User: How can an antibody grip a surface that mixes exposed hydrophobic side chains with acidic ones? My target is a helix-turn-helix DNA binding domain protein.

Target: MHLPGTPGPTLIDIYSALTLEERDALVPHLIGDTSADWLASILRIHGHDVSATTIRTYRRSLRQEGGSSERAA

Starting Fv: VH: QVQLVQSGAEVKKPGASVKVSCKASGYTFTNQAIHWVRQAPGQGLEWMGRINPNGGTTKYAPRLQDRVTMTRDTSTSTVYMELSSLRSEDTAVYYCARERLTGIDYWGQGTTVTVSS VL: DVVMTQSPLSLPVTLGQPASISCKSSQSHSESEARLTLNWFQQRPGQSPRRLIYWVSNRDSGVPDRFSGSGSGTDFTLKISRVEAEDVGVYYCMQAFQPLPTFGQGTRLEIK

The two are predicted to dock like this:
């Protein structure tokens, strides 16, 4: 089981350190509409150093690689 | 089995510093944050700060940020909390606690620090 | 800063009766935000705190099913369906949905 898209090394490291239960709780926030600034701050308090920019970059990669991309047809 | 074993009780005078250690075992030390929480006699829990042992990054409570320093030694799986310029109101039990994405899930046994003249 | 206000602060209960502890946040939070950040702890006399509930409503391993958590928005609740003698202690909620984690003041549960 992997993060969708092309996550960078920071998000891969965080995901790898999590249990299945923690992964199931986190992934909807990573790929969804949760504020990147808020999510980064929460992850940092839980001991996972990540920037909001890293989350935004990951989300951009998902949009560019998404199955609903107009260019993927 | 997860264990967080803290250093022993300390008695200090006002103006001194104290450094409390917390040795972790039973899990991958660098994967989990360590929080420090204190409890004055008869009082509730006060969050002091946290350290991520992987990179050594910290976040401190604003009330304490000028006096607290948290460090770690990955070779001994140990975190340290140092509180300087001690006052009588710093008399408390000091806990280290492991953090997961589910929150704090394990607490050390506590270290009593008494500040008296 | 988010202030967590617990009520009651002192809770005498007859053995076998239910107990309910409220924790109110000074800021409203979506259900998804609260699920990542709201925990409950028990501290028995002379002991370190022990986690009871994580993510608002999930019981930690080894916690009896008479303990339950619920809530959303500003209002969160810990319930004990039938109080036992071993439940004596102080109960704390904790939030981390802002960059500064904070605890409620604690609720002291006693057997009357």
């Amino acid at each position: 089981m992997h993060l969708p898209g092309t996550p960078g090394p920071t998000l891969i490291d965080i995901y790898s350190a999590l249990t299945l239960e923690e992964r199931d709780a986190l992934v909807p926030h990573l790929i969804g509409d949760t504020s990147a600034d808020w999510l980064a701050s929460i992850l940092r308090i839980h001991g996972h150093d990540v920037s909001a920019t890293t989350i935004r970059t990951y989300r951009r990669s998902l949009r560019q690689e998404g199955g609903s991309s107009e260019r993927a047809a | 089995q997860v264990q967080l074993v803290q250093s022993g009780a300390e008695v200090k005078k006002p103006g001194a510093s104290v450094k409390v250690s917390c040795k972790a075992s039973g899990y991958t030390f660098t994967n989990q944050a360590i929080h420090w929480v204190r409890q004055a006699p008869g009082q509730g829990l006060e969050w002091m700060g946290r350290i991520n042992p992987n990179g050594g990054t910290t976040k401190y409570a604003p009330r304490l940020q000028d006096r607290v320093t948290m460090t770690r030694d990955t070779s001994t799986s140990t975190v340290y909390m140092e509180l300087s310029s001690l006052r009588s109101e710093d008399t408390a039990v000091y806990y280290c606690a492991r953090e997961r994405l589910t929150g704090i899930d394990y607490w050390g046994q506590g270290t009593t620090v008494t500040v008296s003249s | 800063d988010v202030v967590m206000t617990q009520s009651p602060l002192s809770l005498p209960v007859t053995l076998g009766q239910p107990a309910s502890i409220s924790c109110k946040s000074s800021q409203s939070h979506s259900e998804s935000e609260a699920r990542l950040t709201l925990n409950w702890f028990q501290q028995r006399p002379g002991q370190s705190p022990r986690r009871l509930i994580y993510w608002v409503s999930n019981r930690d391993s080894g916690v009896p099913d008479r303990f339950s958590g619920s809530g959303s928005g500003t209002d969160f609740t810990l319930k004990i369906s039938r109080v036992e003698a071993e439940d004596v202690g102080v109960y704390y909620c904790m939030q981390a949905f802002q960059p500064l984690p904070t605890f409620g003041q604690g609720t002291r549960l006693e057997i009357k």

Model: It has to cover the nonpolar patches while leaving the charged groups either water or a polar partner. Every structure and binding effect here comes from computation, not measurement. HC and LC mark the antibody's heavy and light chains, each numbered sequentially.

User: What does LC Pro101Val do in CDR-L3?

Model: Predicted affinity is about unchanged. Valine rests against target Ile45 as proline does, trading one small nonpolar contact for another. The start remains the parent sequence, which changes only when a design improves on it.

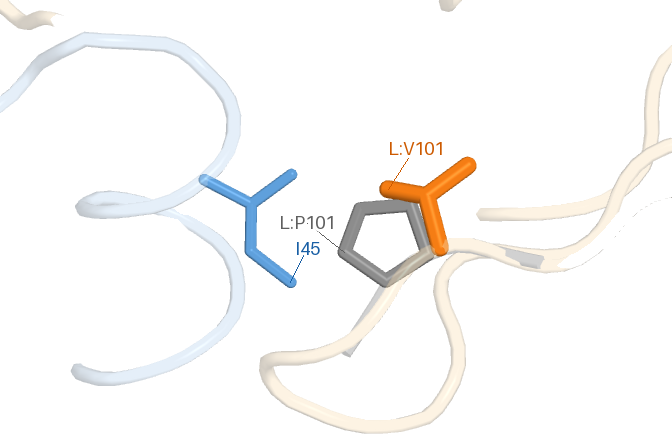
LC Pro101Val beside target Ile45, with the old side chain gray, the new one orange and the target blue. Dashes in these pictures mark polar contacts in a single prediction; the text counts only contacts that most of the models share.

User: And HC Asn54Lys/LC Pro99Asp?

Model: Predicted binding is stronger, and this becomes the parent sequence. In CDR-H2, lysine grazes target Asp13, where asparagine has no steady partner. In CDR-L3, aspartate keeps proline's faint contact with target Ile45 and adds one with Ser41, while LC Ala96 settles against Ile45. Better charge matching may contribute, but neither edit can be credited alone.

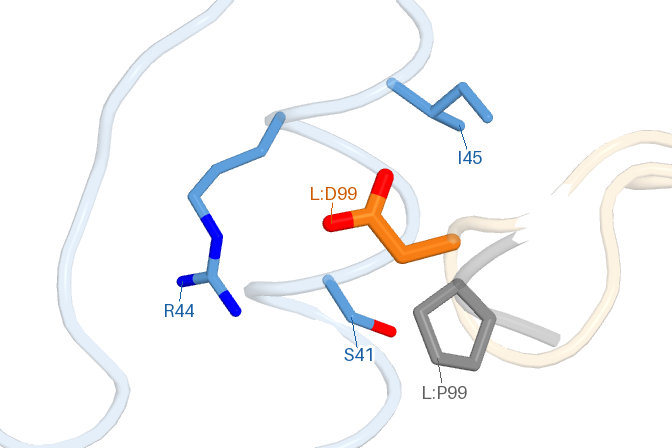
LC Pro99Asp with target Ser41, Arg44 and Ile45.

User: What about HC Asn52Lys in CDR-H2?

Model: Predicted affinity falls sharply. Asparagine lies against target Gly47 and hydrogen-bonds to Asp49 and the Arg44 backbone. Lysine holds none of these contacts, and the antibody shifts, costing HC His35 its hold on target Ile45. A short polar group seems to fit here better than a long cation.

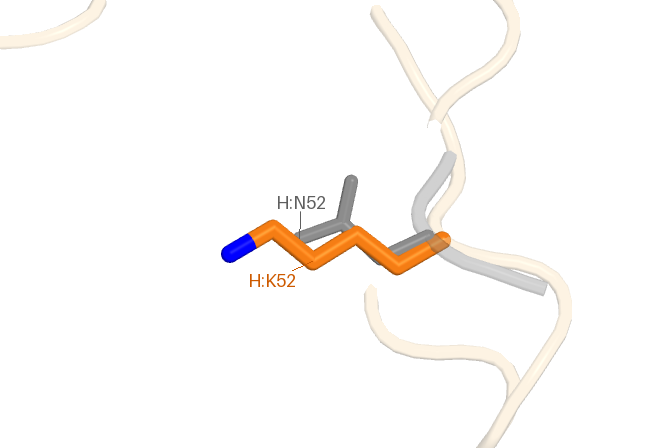
HC Asn52Lys, with the old binder overlaid on the new pose.

User: How does HC Gln32Ser fare in CDR-H1?

Model: It is predicted to be harmless, without being helpful. A glancing contact with target Ala17 gives way to equally light ones with His46 and Gly47, so this side chain appears to carry little of the interface.

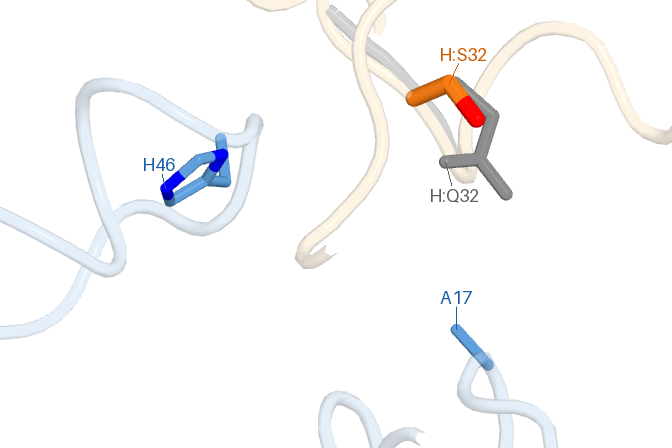
HC Gln32Ser with target Ala17 and His46.

User: What happens with LC Trp55Arg in CDR-L2?

Model: This edit is predicted to weaken binding. Tryptophan spreads over target Glu21, Glu22 and Ala25, whereas arginine keeps only Ala25, and the pose moves. Even beside two acids, a positive charge apparently cannot replace the broad ring.

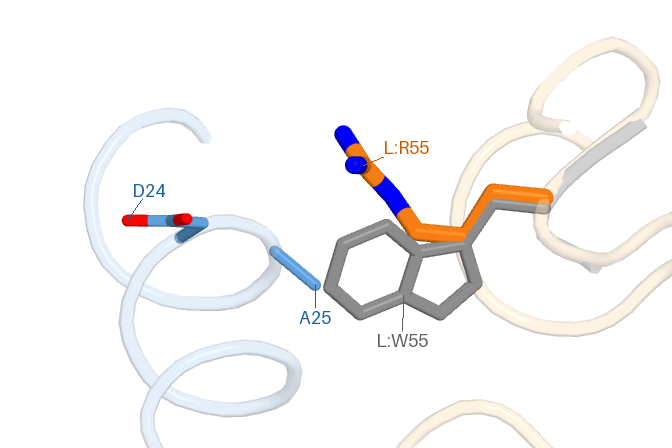
LC Trp55Arg near target Asp24 and Ala25, with the old binder overlaid on the new pose.

User: What does HC Glu99Gln/Gly103Asn do in CDR-H3?

Model: The pair is predicted to impair binding. Glutamine lies against target Ile45 and His46 but lacks glutamate's hydrogen bond to His46, and asparagine loses glycine's faint touch on that histidine. HC His35 also lets go of Ile45. The lost hydrogen bonds may matter, though either edit could be responsible.

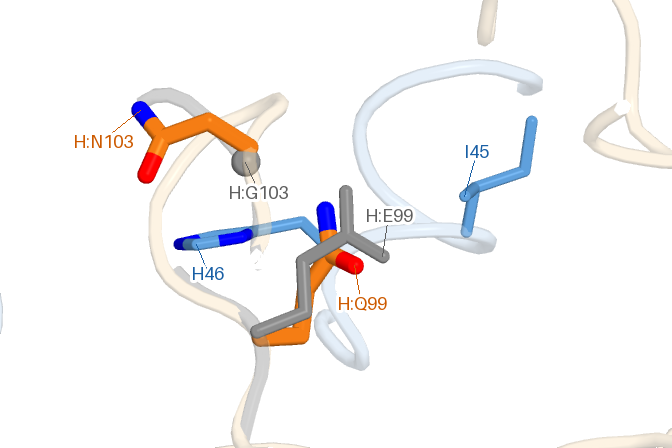
HC Glu99Gln/Gly103Asn with target Ile45 and His46.

User: And LC Trp55Tyr?

Model: Predicted binding is weaker. Tyrosine retains only target Ala25, although LC Asn58 gains a hydrogen bond to target Glu21. Both replacements for this tryptophan lose its packing against the glutamates, suggesting that the indole's size and shape matter.

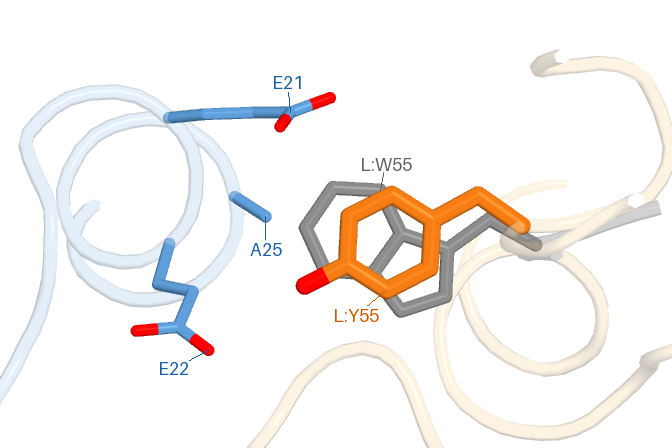
LC Trp55Tyr with target Glu21, Glu22 and Ala25.

User: What about HC Arg100Glu in CDR-H3?

Model: Predicted affinity falls steeply. Arginine forms a salt bridge with target Glu22, and its backbone hydrogen-bonds to His46. With glutamate the antibody cannot be placed reliably, so the new contacts are unknown. Repulsion between the two acids is a plausible cause.

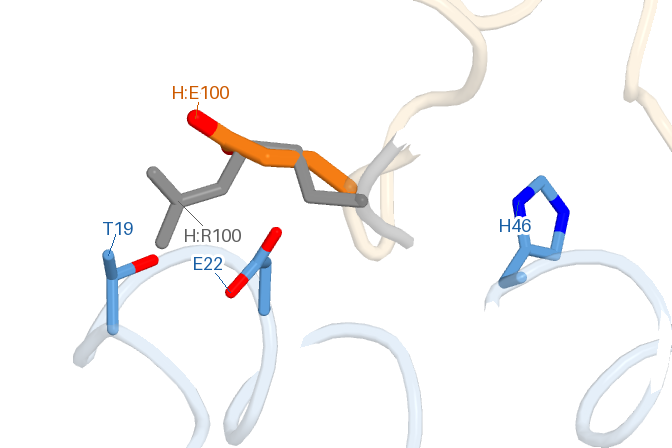
HC Arg100Glu overlaid on the earlier design's pose, with target Thr19, Glu22 and His46.

User: And its neighbor, HC Leu101Ser?

Model: This is predicted to be very harmful. Leucine nestles among target Leu18, Glu22 and His46, with a backbone hydrogen bond to Glu22. The serine design has no dependable binding geometry. A small hydroxyl side chain probably leaves this partly hydrophobic hollow unfilled.

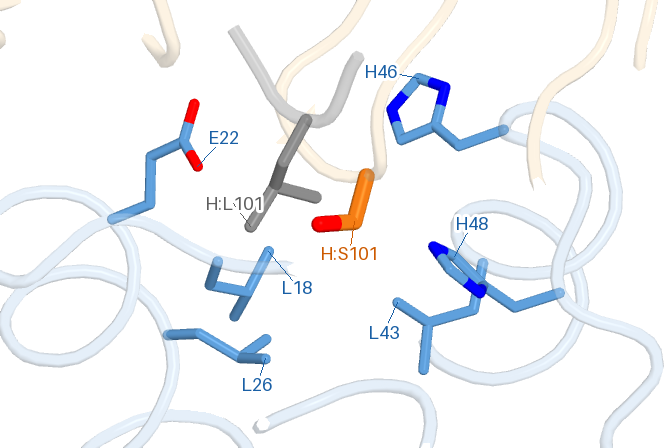
HC Leu101Ser with target Leu18, Glu22, Leu26, Leu43, His46 and His48.

User: What does LC Pro101Val do on the current parent sequence?

Model: Here predicted affinity rises, and the edit is carried forward. Valine touches target Ile45 more lightly than proline does, but LC Asp99 now meets target Ser41 and forms a salt bridge with Arg44, while HC Ala33 reaches target His46. The start lacks that aspartate, so valine may help by letting the loop position it.

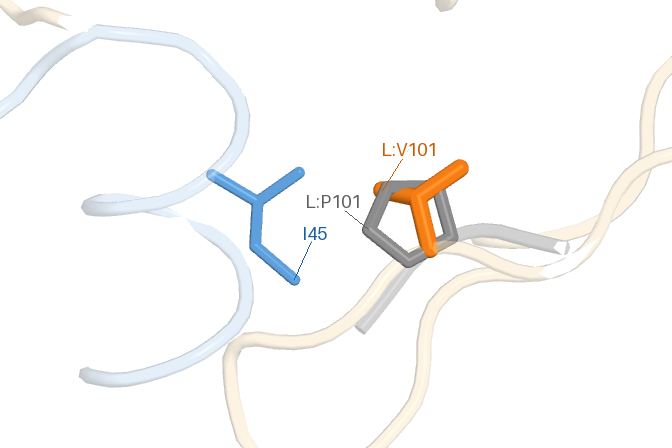
LC Pro101Val next to target Ile45.

User: How about HC Glu99Ser?

Model: It is predicted to strengthen binding and joins the parent sequence. Serine gives up glutamate's packing against target His46 but keeps the hydrogen bond, which glutamine lacks. HC His35 regains its packing with target Ile45, and the LC Gln98 backbone bonds to target Ser41. A smaller, uncharged partner for the histidine may let the surrounding loops seat better.

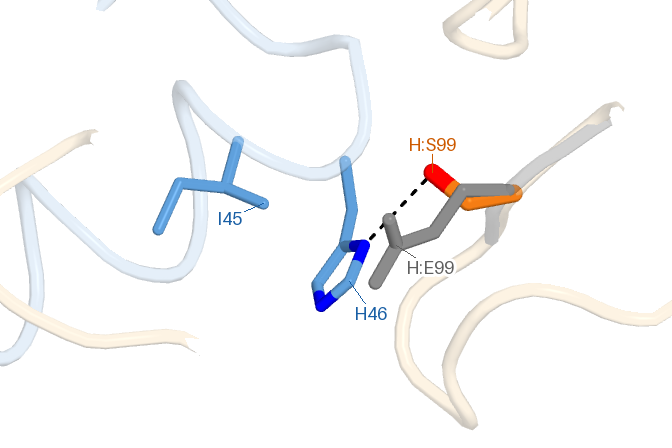
HC Glu99Ser with target Ile45 and His46.

User: What does HC Asn31Leu change in CDR-H1?

Model: Predicted binding stays about level. Either side chain leans on target Ala17, and making that contact more hydrophobic brings no evident reward.

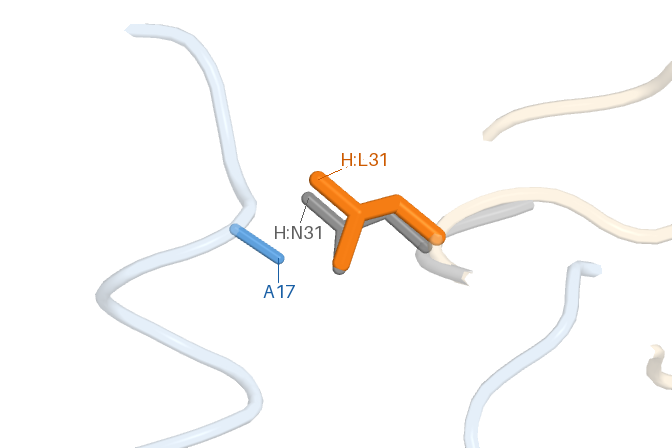
HC Asn31Leu beside target Ala17.

User: And HC Ala33Gly?

Model: The edit is predicted to be harmless. Alanine's packing against target His46 dwindles to light contacts with His46 and Gly47, while HC Ser99 gains a hydrogen bond to the target Ile45 backbone. The loss and gain may cancel.

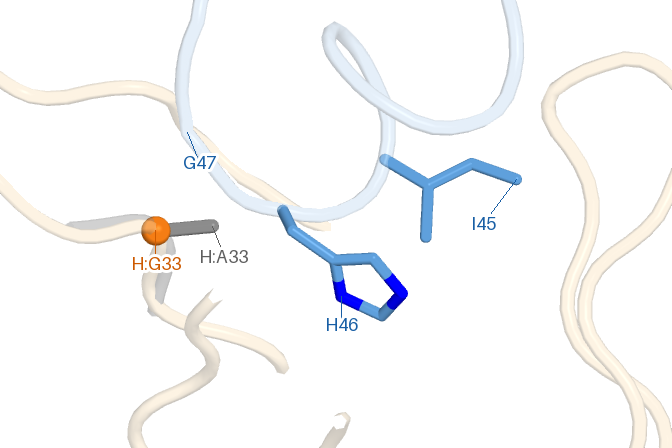
HC Ala33Gly with target Ile45, His46 and Gly47.

User: What happens with HC Leu101Phe/LC Asn58Leu?

Model: Predicted affinity hardly moves. Phenylalanine keeps both the packing and the backbone bond with target Glu22, and trades Leu18 for Ala25, Leu26, Ile42 and Leu43. At LC position 58, either residue only brushes target Glu21. The hollow seems to accept a larger hydrophobe, but the contacts do not explain why wider coverage gains nothing.

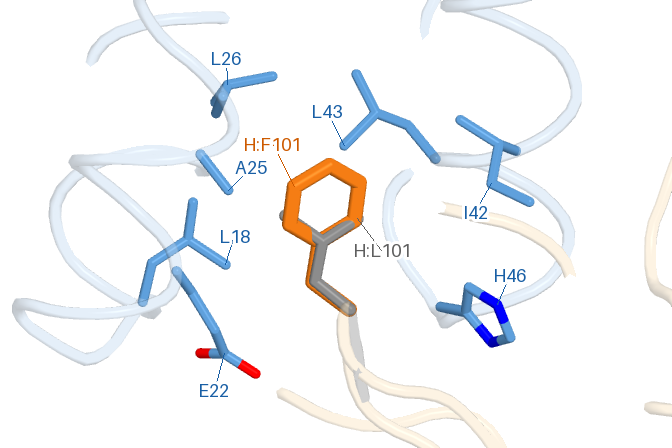
HC Leu101Phe among target Leu18, Glu22, Ala25, Leu26, Ile42, Leu43 and His46.

User: How does HC Arg50Gln fare in CDR-H2?

Model: Predicted binding is much the same. Arginine skims target Arg44, Ile45 and Asp49, whereas glutamine rests on Ile45 and hydrogen-bonds to the backbones of Arg44 and Ile45. Those bonds may only repay the cost of displacing water.

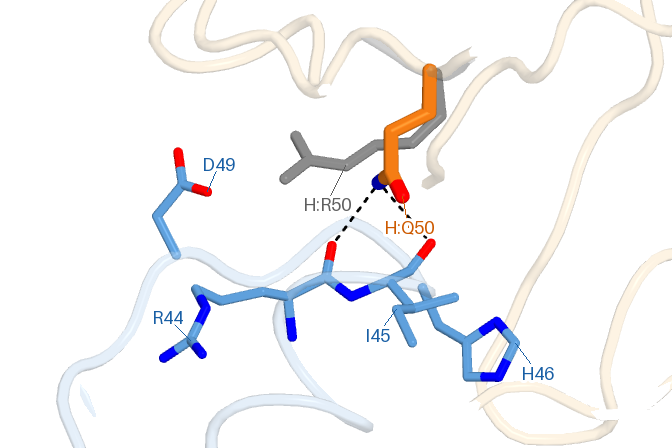
HC Arg50Gln with target Arg44, Ile45, His46 and Asp49.

User: What about LC Leu36Ile in CDR-L1?

Model: It is predicted neither to improve nor to impair binding. Leucine covers target His29 and Trp38, and isoleucine keeps only Trp38. Neighboring LC Thr37 picks up target Ile42, which may compensate.

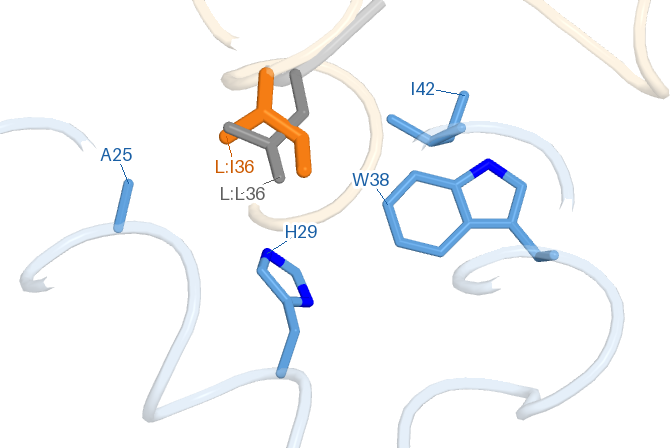
LC Leu36Ile with target Ala25, His29, Trp38 and Ile42.

User: And HC Arg100Lys/LC Leu36Met?

Model: Together they leave predicted affinity roughly unchanged. Lysine lacks arginine's salt bridge but still lies along target Glu22 and keeps the backbone bond to His46. Methionine covers target His29 and Trp38 as leucine does.

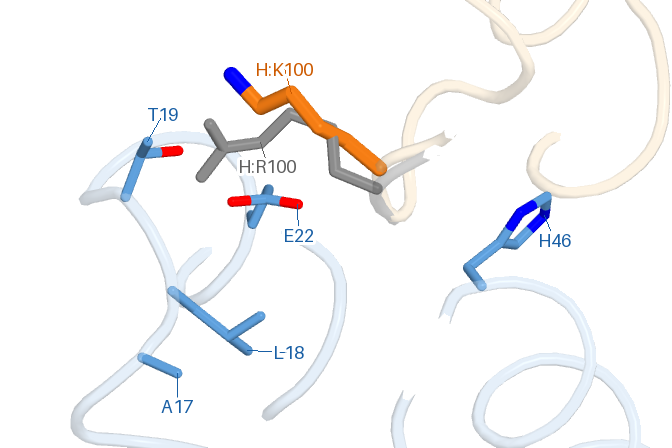
HC Arg100Lys with target Ala17, Leu18, Thr19, Glu22 and His46.

User: What does HC Arg100Leu do?

Model: It is predicted to be harmless. Leucine loses the salt bridge yet preserves the packing against target Glu22 and the backbone bond to His46, while HC Leu101 adds contacts with target Leu43 and His46. Since arginine, lysine and leucine are tolerated and glutamate is not, avoiding a negative charge seems more important than supplying a positive one.

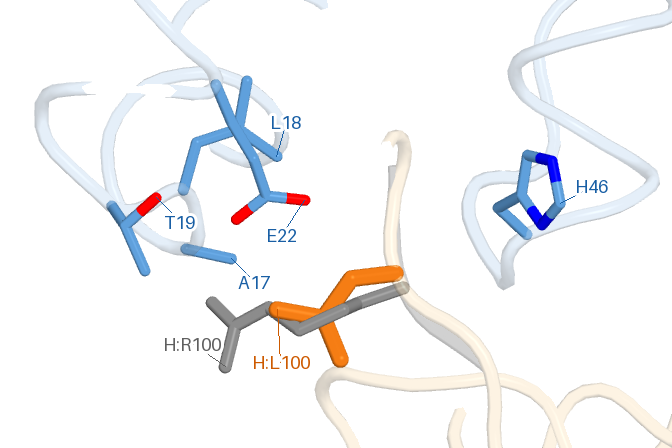
HC Arg100Leu with target Ala17, Leu18, Thr19, Glu22 and His46.

User: Which design is best overall?

Model: The one carrying HC Asn54Lys/Glu99Ser and LC Pro99Asp/Pro101Val. Its predicted binding is far stronger than the start's, and its interface is modelled with confidence.

Final Fv: VH: QVQLVQSGAEVKKPGASVKVSCKASGYTFTNQAIHWVRQAPGQGLEWMGRINPKGGTTKYAPRLQDRVTMTRDTSTSTVYMELSSLRSEDTAVYYCARSRLTGIDYWGQGTTVTVSS VL: DVVMTQSPLSLPVTLGQPASISCKSSQSHSESEARLTLNWFQQRPGQSPRRLIYWVSNRDSGVPDRFSGSGSGTDFTLKISRVEAEDVGVYYCMQAFQDLVTFGQGTRLEIK

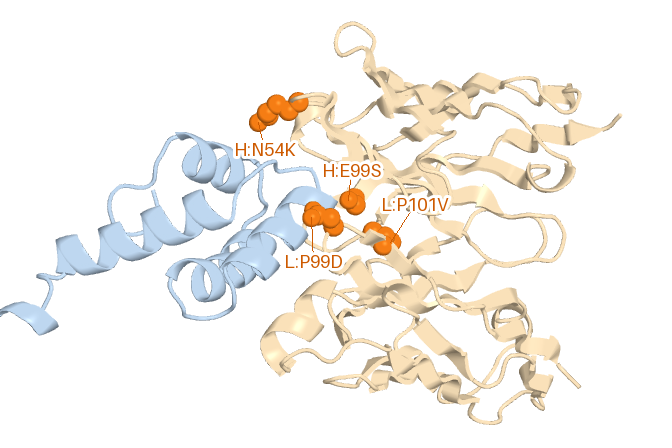
The final complex, with the target pale blue, the binder pale orange and the side chains that differ from the start as orange spheres.

User: So what does this target want from a binder?

Model: Around target Leu18, Glu21 and Glu22, the predictions favor broad nonpolar cover: a sizeable hydrophobe at HC 101, tryptophan at LC 55, and a side chain at HC 100 that can lie along Glu22 without being acidic.

From target Ser41 to Asp49, they favor short polar partners: serine at HC 99 for His46, asparagine at HC 52 for Asp49 and the nearby backbone, and aspartate at LC 99, accompanied by valine at LC 101, for Arg44. An aliphatic residue or methionine at LC 36 covers target Trp38, while HC 31, 32, 33 and 50 each tolerate the replacement tried.

They disfavor glutamate at HC 100, serine at HC 101, lysine at HC 52, arginine or tyrosine at LC 55, and the pairing of HC Gln99 with Asn103.